# Designing a minibinder for a putative bacterial restriction endonuclease domain

The target was a putative restriction endonuclease domain-containing protein from bacteria.

Target sequence: MHWARQSKSVDDYLEGELSSDVRHEYVDGEVYAMVGASDRHGLIAGNLHSALNLRLPDRCQVFMADMKVRIQAAERDIFYYPDVLVSCDPGDRERYYRERPCLVVEVLSPHTERLDRFEKSLFYRQLDALEEYVLVAQDYRQVEVFRRADQWQAIKYTEGTVPLRSVDLTVTLDEVYRRTGR

Starting binder sequence: MKEKRIKRVLKIIFKAFKEKGLIENIYKFFEKLLEDFKEDSTDKEDFEEFKKIFEEVLKEVEEER

Predicted complex (target, then binder):
């Protein structure tokens, strides 16, 4: 049997994600299966989630790994699963995704393709509410912060503290890398 | 497969930035990406492929309007 492939609607994507054993990213009708993460990746994401969760005001919600972000660009829908996201907007309360995070964190895999970093950096910047985008290295101590207020110019932190101005908090690299052996 | 996703992604991004009058931001970000590729010589083959795709999509988006 021959038939043309059809793009998957947003509603069908969201429904499929409820029952799928594998998470998928969604880009304008196409779905892309995600692969599993390393133990160090999970530790870093968990360390950041825990540090934020303890200190954020009640209006803010922090999610790790399983909450989607919906991005609309050029009237197209894109969904990603960031490693950590924070939304402090009380109107941002869809059950299965957020649309207005102020902070997004991605933990880099050891051989993350530069194209994946490029794609996500550009799409996340389409979120009007996003103030900070953070990239965390796995294999060495480095946190890169891109801030809307700095025209998305990267600032690298390799020791000491990292200010997260979007949420008015500071984390330390020791907190980020705790138990990773870094 | 990766090329198909990259083209779709770039087309959406370029159109979104073009519609907002922010196409210069795309060029600036691309220049930074090129600098990163220069510092990592192990990615030269991926860089040439990405550059080709980037230029093709940019041309398509500019010519559609």
């Amino acid at each position: 049997m021959h038939w043309a492939r059809q793009s998957k609607s947003v509603d069908d994507y969201l429904e499929g994600e409820l029952s799928s054993d594998v998470r998928h990213e969604y880009v304008d009708g196409e779905v892309y299966a995600m692969v599993g993460a390393s133990d160090r990746h999970g530790l870093i994401a968990g360390n950041l989630h825990s540090a934020l969760n303890l200190r954020l005001p009640d209006r803010c919600q922090v999610f790790m790994a399983d909450m989607k972000v919906r991005i609309q660009a050029a009237e197209r829908d894109i969904f990603y699963y960031p490693d950590v996201l924070v939304s402090c907007d009380p109107g941002d309360r869809e059950r299965y995704y957020r649309e207005r995070p102020c902070l997004v964190v991605e933990v880099l895999s050891p051989h993350t393709e530069r194209l994946d970093r490029f794609e996500k950096s550009l799409f996340y910047r389409q979120l009007d509410a996003l103030e900070e985008y953070v990239l965390v290295a796995q294999d060495y101590r480095q946190v890169e912060v891109f801030r809307r207020a700095d025209q998305w110019q990267a600032i690298k932190y390799t020791e000491g503290t990292v200010p997260l101005r979007s949420v008015d908090l500071t984390v330390t690299l020791d907190e980020v890398y705790r138990r990773t052996g870094r | 497969m990766k090329e198909k996703r990259i083209k779709r992604v770039l087309k959406i991004i370029f159109k979104a930035f073009k519609e907002k009058g922010l196409i210069e931001n795309i060029y600036k970000f691309f220049e930074k990406l090129l600098e990163d590729f220069k510092e990592d010589s192990t990615d030269k083959e991926d860089f040439e492929e990405f550059k080709k795709i980037f230029e093709e999509v940019l041309k398509e988006v500019e010519e559609e309007r």

All structures and effects on binding described here were inferred from computer predictions, not measured.

## The binder's first helix

Trial 1 changed binder Arg5 to Ile, Leu10 to Phe and Ile13 to Thr. Arg5 had formed salt bridges with target Glu25 and Glu119 and rested on Tyr32, Leu10 had grazed target Phe118, and Ile13 had packed against target Leu122 and Phe123. The replacements were predicted to weaken binding. The binder could no longer be placed reliably, so the cause remained unclear.

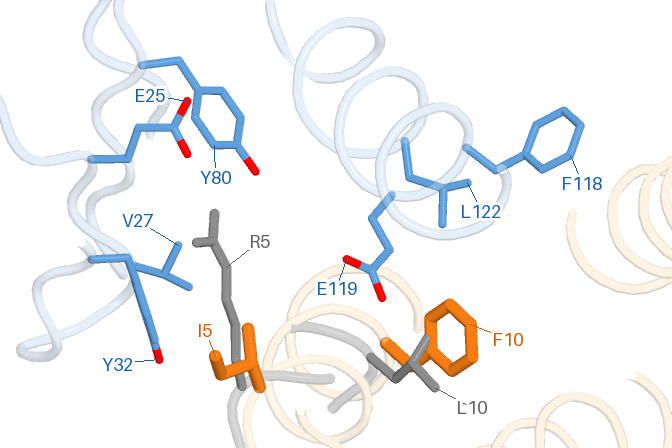
Arg5 to Ile and Leu10 to Phe near target Glu25, Tyr32, Phe118 and Glu119, with old side chains gray, new ones orange and target residues blue. Each close-up shows one of several predicted models, with close polar atoms joined by dashes; the text goes by what most predictions agree on, which may be fewer bonds.

Trial 2, again from the starting design, changed Val9 to Ile, Ala16 to Thr and Lys32 to Arg. On the target, Val9 had contacted Glu119 and Phe123, Ala16 had met Ala73, and Lys32 had brushed Ala154. This variant was predicted to bind more weakly. Ile9 added target Val27, but Thr16 made only glancing contacts and Arg32 approached target Arg125. Crowding or charge repulsion may have contributed.

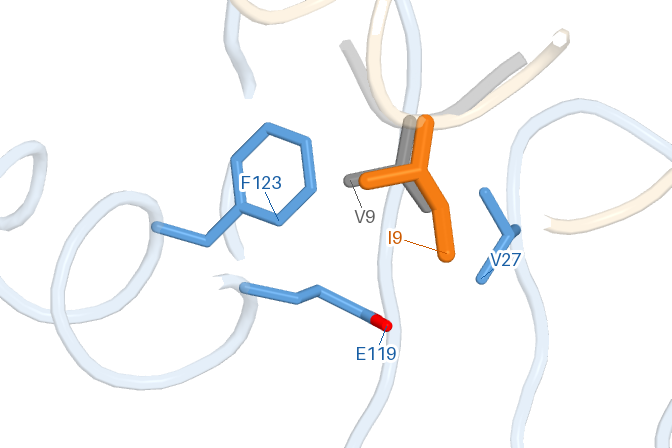
Val9 to Ile beside target Val27, Glu119 and Phe123.

Trial 3 changed only Arg5 to Lys, at the position that had paired with target Glu25 and Glu119. This was predicted to impair binding. Lys5 stayed on target Tyr32 but lost the salt bridges, and binder Arg8 left target Val27. In this setting, lysine's shorter reach and compact charged tip probably bridged the acids less well.

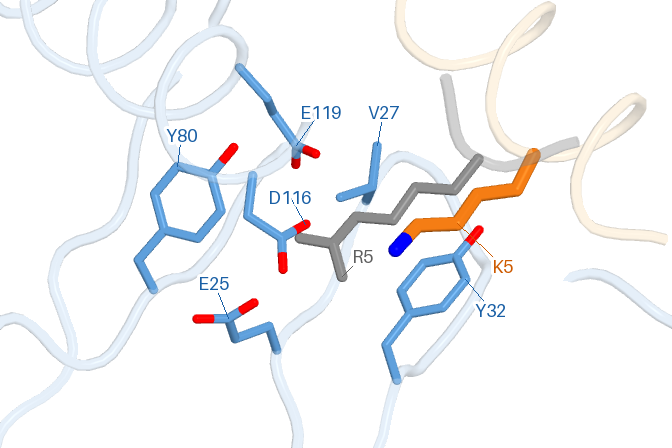
Arg5 to Lys near target Glu25, Tyr32 and Glu119.

## The helices facing target Arg114 to Arg125

Trial 4 changed Ile13 to Leu and Asn25 to Glu. Ile13 had lain against target Leu122 and Phe123, while Asn25, in the second helix, had no stable partner. The pair was predicted to strengthen binding, and this variant became the working design. Leu13 kept the same partners, Glu25 just reached target Arg125, and binder Leu33 gained target Arg114. Leucine's shape or the new charge attraction could have helped, but their effects were not separated.

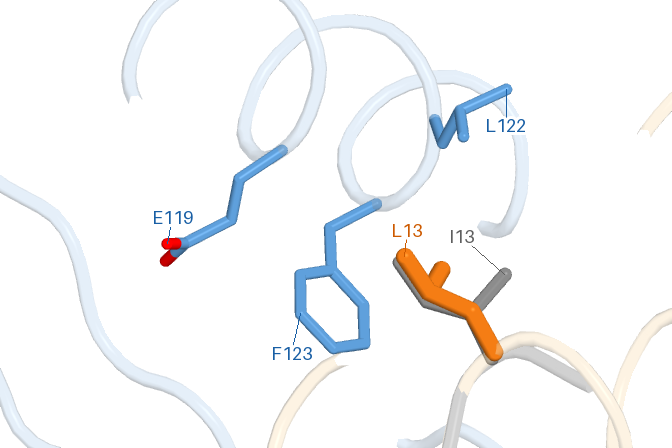
Ile13 to Leu against target Leu122 and Phe123.

Trial 5 changed Phe37 to Trp, where the second helix had rested on target Arg114. The replacement was predicted to improve binding and joined the working design. Trp37 covered target Leu115 as well as Arg114. Binder Val9 and Leu13 gained target Phe118, and binder Lys20 formed a salt bridge with target Asp128. The broader ring probably helped seat the whole binder.

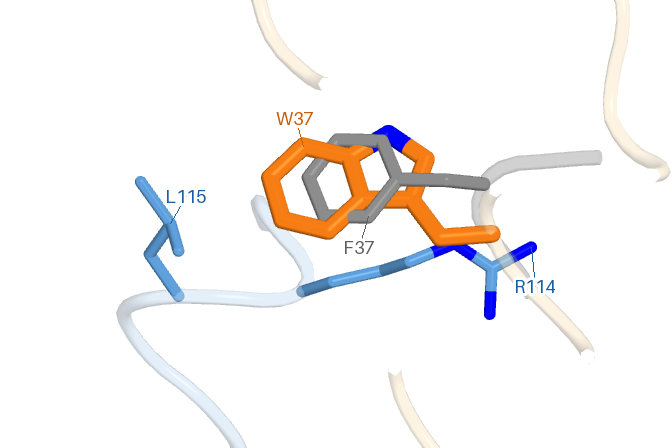
Phe37 to Trp beside target Arg114 and Leu115.

Trial 6 changed Lys2 to Glu, Ile12 to Thr and Glu25 to Lys. Lys2 had skimmed target Leu115, Ile12 had nestled among target Asp28, Ala73, Arg76 and Phe123, and Glu25 had by now formed a salt bridge with target Arg125. Binding was predicted to weaken sharply. The binder shifted, Thr12 lost target Ala73, and neither Glu2 nor Lys25 held a contact. Reduced nonpolar packing and the charge reversal near target Arg125 were both plausible causes.

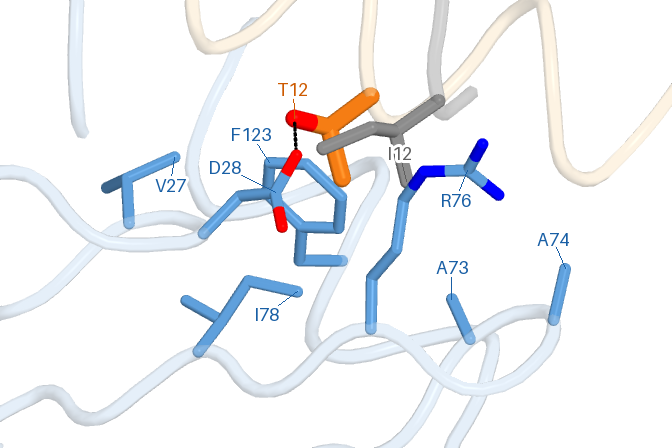
Ile12 to Thr among target Asp28, Ala73, Arg76 and Phe123.

Trial 7 changed Leu13 to Ile, Phe17 to Gln and Trp37 to Leu. On the target, Leu13 had touched Phe118, Leu122 and Phe123, Phe17 had covered Leu122, and Trp37 had spanned Arg114 and Leu115. The variant was predicted to bind much more weakly. Ile13 traded target Phe118 for Gln126, Gln17 only brushed that glutamine, and Leu37 lost target Leu115. Removing the aromatic rings probably thinned the hydrophobic contact surface.

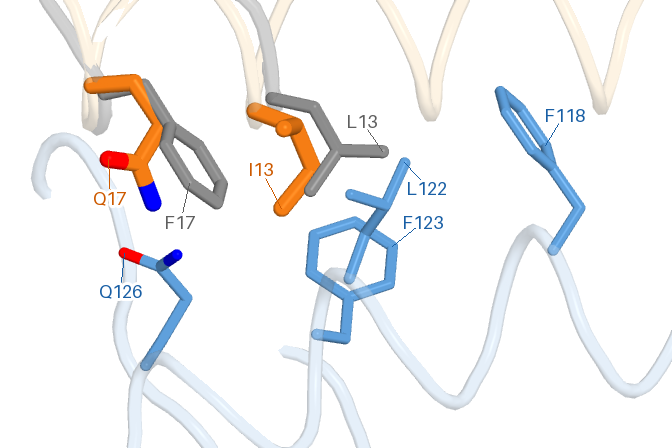
Leu13 to Ile and Phe17 to Gln near target Phe118, Leu122, Phe123 and Gln126.

Trial 8 changed Leu13 to Trp, Ile26 to Phe and Phe29 to Ile. All had packed on target Leu122, with Leu13 also reaching Phe118 and Phe123, and Phe29 reaching Phe118 and Arg125. Together they were predicted to impair binding severely. Trp13 retained its partners, but Phe26 and Ile29 made no lasting contact. Since every replacement was hydrophobic, shape appeared to matter as much as greasiness.

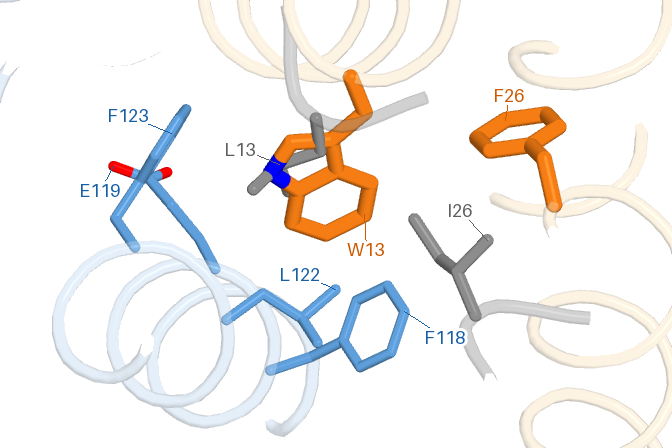
Leu13 to Trp and Ile26 to Phe near target Phe118, Leu122 and Phe123.

## The polar rim and the adjoining core

Trial 9 changed Arg8 to Leu, Glu19 to Ser and Lys20 to Arg. Arg8 had packed on target Val27, Asp28 and Glu30, forming salt bridges with the acids and a hydrogen bond to the Asp28 backbone. Glu19 had grazed target Ala74, and Lys20 had bonded to target Gln126 and Asp128. Predicted binding was essentially unchanged, and the replacements were not kept. Leu8 preserved the packing, Ser19 had no partner, and Arg20 reproduced lysine's bonds. The salt bridges of Arg8 thus seemed dispensable, perhaps because water competes for exposed charges.

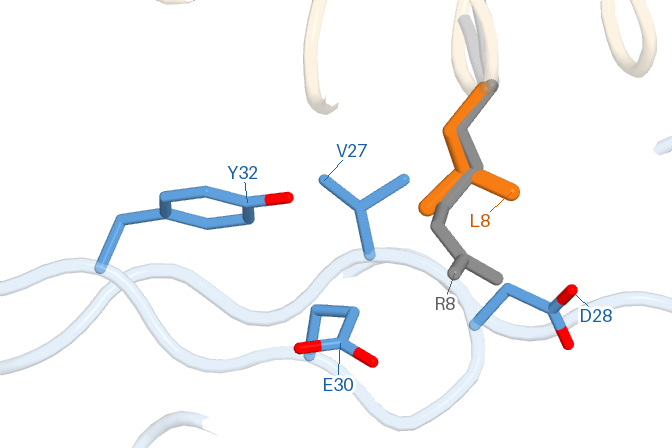
Arg8 to Leu beside target Val27, Asp28 and Glu30.

Trial 10 changed Val9 to Ile, Leu13 to Met and Leu33 to Tyr. All had touched target Phe118. Among their other target partners, Val9 had Glu119 and Phe123, Leu13 had Leu122 and Phe123, and Leu33 had Arg114. The combination was predicted to weaken binding greatly. Tyr33 kept its packing and hydrogen-bonded to the backbone of target Arg114, but Ile9 and Met13 lost target Phe118. The poorer fit around that ring may have outweighed the new bond.

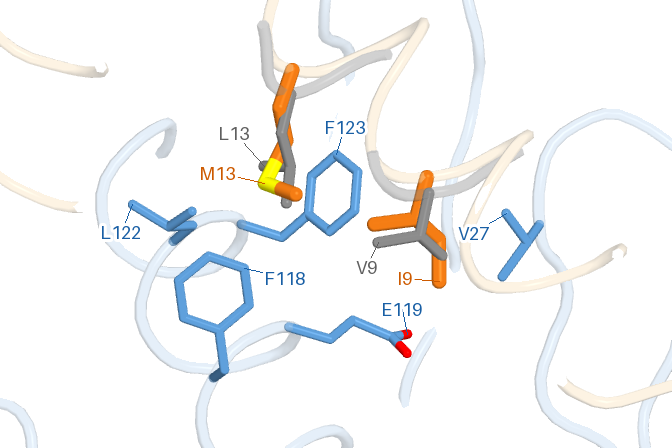
Val9 to Ile and Leu13 to Met near target Phe118, Leu122 and Phe123.

Trial 11 changed Arg5 to His, Trp37 to Tyr and Asp40 to Tyr. Arg5 had paired with target Glu25 and Glu119, Trp37 had covered target Arg114 and Leu115, and Asp40 had formed a salt bridge with that arginine. The result was predicted to bind far more weakly. His5 hydrogen-bonded to target Tyr32 and Glu119, while the tyrosines made only fleeting contacts. Lost charge pairing and lost tryptophan packing could each have contributed.

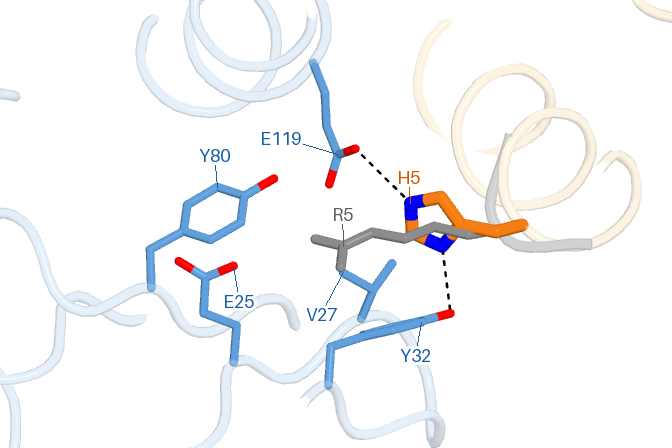
Arg5 to His near target Glu25, Tyr32 and Glu119.

## Around the edges of the interface

Trial 12 changed Glu19 to Gln, at a position that had scarcely reached target Ala74. Binding was predicted to stay about the same, so the working design stood. Gln19 formed a hydrogen bond with target Glu75. An exposed bond like this may gain little over bonding to water.

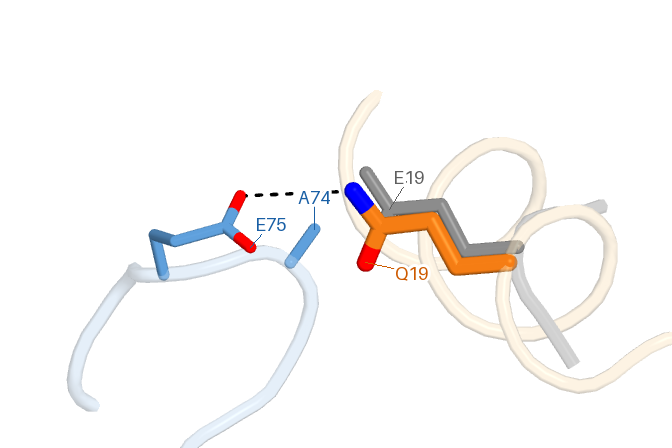
Glu19 to Gln beside target Ala74 and Glu75.

Trial 13 changed Leu10 to Val. In the working design, the leucine had leaned on target Phe118. The replacement made no appreciable difference to predicted binding and was set aside. Val10 fell short of the ring, and binder Leu13 also lost contact with it. Evidently, not every contact with target Phe118 was essential.

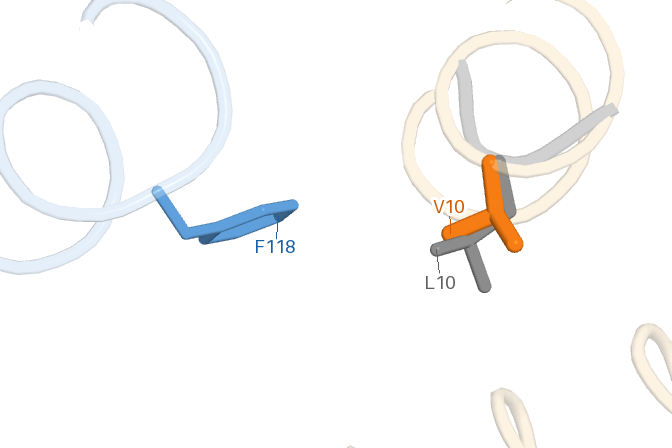
Leu10 to Val near target Phe118.

Trial 14 changed Asp46 to Arg in the third helix, where the aspartate had no regular target partner. Predicted binding held level, and the replacement was not adopted. Arg46 hydrogen-bonded to the backbone of target His111, while binder Ile6 lost target Leu115. These peripheral changes may have been minor or may have cancelled out.

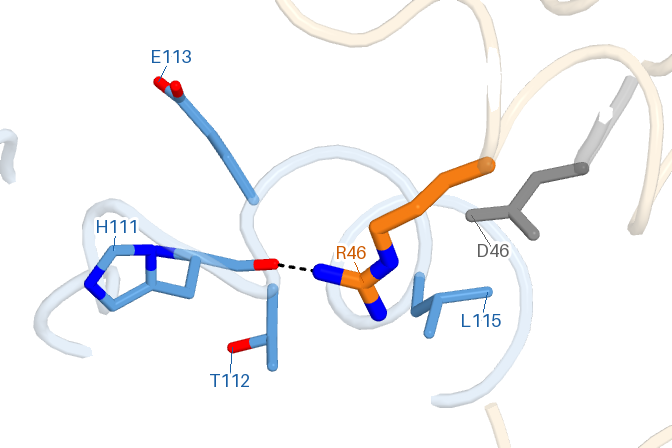
Asp46 to Arg near target His111 and Leu115.

## Around target Phe118 and Glu119

Trial 15 changed Met1 to Ala and Leu13 to Glu. Met1 had made no consistent target contact, whereas Leu13 had sat against target Phe118, Leu122 and Phe123. The pair was predicted to impair binding heavily. Ala1 remained free, and Glu13 lost target Phe118, as did binder Val9 and Phe30. The likeliest cause was the cost of stripping water from a charged group among nonpolar neighbors.

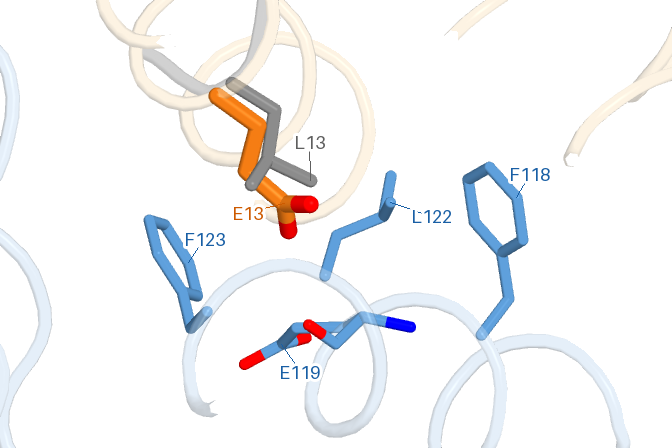
Leu13 to Glu among target Phe118, Glu119, Leu122 and Phe123.

Trial 16 changed Arg5 to Leu and Asp46 to Asn. Arg5 had linked target Glu25, Tyr32 and Glu119, while Asp46 had lacked a partner. This design was predicted to bind much more weakly. Leu5 retained only target Tyr32, Asn46 stayed unengaged, and binder Val9 and Leu13 slipped off target Phe118. Because position 46 had tolerated arginine, the missing positive charge at position 5 was the stronger suspect.

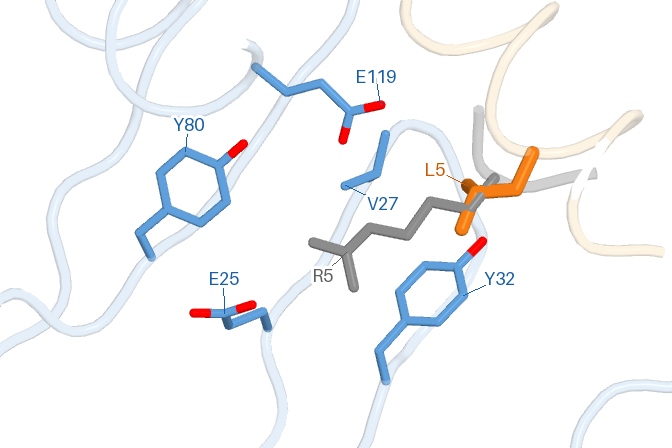
Arg5 to Leu near target Glu25, Tyr32 and Glu119.

Trial 17 changed Ala16 to Met and Leu33 to Asp. Ala16 had fitted against target Ala73, and Leu33 against target Arg114 and Phe118. These replacements were predicted to weaken binding markedly. Met16 extended to target Ala74 and Gln126, and Asp33 stayed on target Phe118 while pairing with Arg125. However, binder Val9, Leu10 and Leu13 all lost target Phe118. Extra bulk at 16 or a charge at 33 may have disturbed the core.

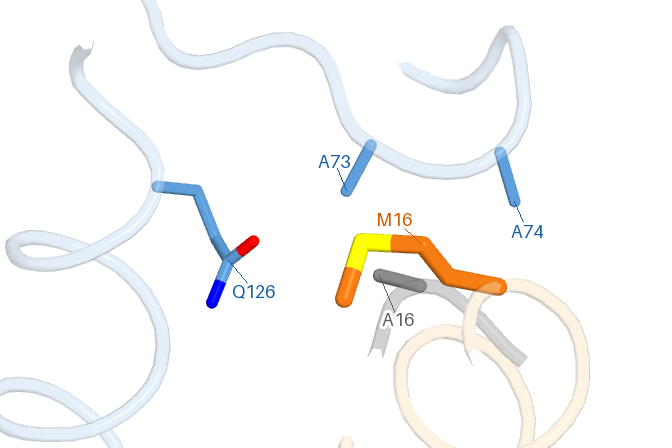
Ala16 to Met near target Ala73, Ala74 and Gln126.

Trial 18 changed Arg5 to Lys, Glu19 to Gln and Leu33 to Phe. On the target, Arg5 had engaged Glu25, Tyr32 and Glu119, Glu19 had brushed Ala74, and Leu33 had packed on Arg114 and Phe118. The variant was predicted to bind more tightly and became the working design. Lys5 kept target Tyr32 and, unlike in trial 3, the salt bridge to Glu119. Gln19 bonded to target Glu75, Phe33 kept leucine's partners, and binder Phe29 gained target Ser121. Earlier predictions had found Lys5 unfavorable and Gln19 neutral on their own, so aromatic packing by Phe33 was a plausible source of the gain, though it was never tested alone.

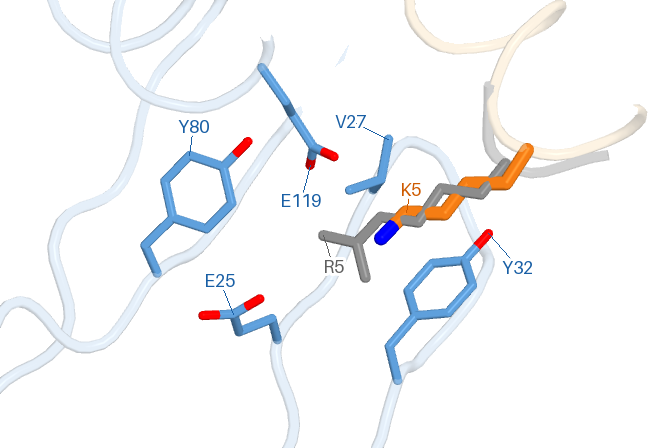
Arg5 to Lys near target Glu25, Tyr32 and Glu119.

## The complex as a whole

The design from trial 18 was the best overall. It carried Lys5, Leu13, Gln19, Glu25, Phe33 and Trp37, had a confidently modelled interface, and was predicted to bind far more tightly than the starting design.

Final binder sequence: MKEKKIKRVLKILFKAFKQKGLIEEIYKFFEKFLEDWKEDSTDKEDFEEFKKIFEEVLKEVEEER

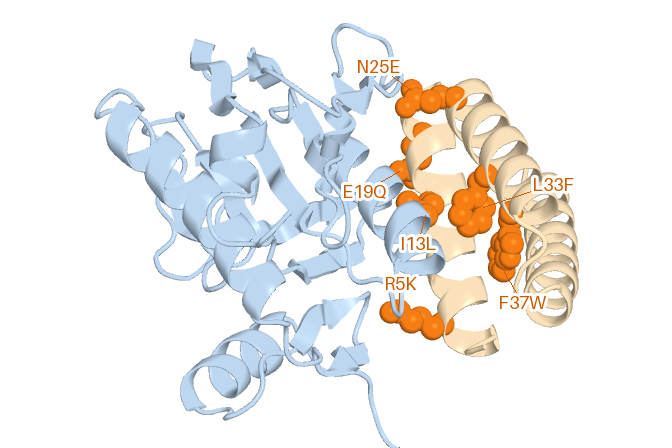
The final complex, with the target pale blue, the binder pale orange and side chains that differ from the start shown as orange spheres.

## What this target wants from a binder

The predictions favored a closely fitted hydrophobic surface over target Phe118, Leu122 and Phe123. The binder supplied it with Val9, Ile12, Leu13 and Phe17 in the first helix, Ile26, Phe29, Phe30 and Phe33 in the second, and Phe50 in the third. The clearest single gain came from tryptophan at binder position 37, against target Arg114. Small Ala16 suited the approach to target Ala73.

Around this core, the favored designs matched charges. A basic residue at binder position 5 faced target Glu119, and another at 20 faced target Asp128. Binder Glu25 paired with target Arg125, and binder Asp40 and Asp43 with target Arg114. Binder positions 8, 10, 19 and 46 tolerated some variation.

The predictions disfavored variants with an uncharged residue at binder position 5, an acid at 13 or 33, threonine at 12, more bulk at 9 or 16, or a smaller side chain at 17, 29 or 37. These warnings came from combined replacements, so each remained tentative. Added hydrogen bonds at the rim brought little on their own, and the modelled gains appeared to depend more on preserving the fit of the core.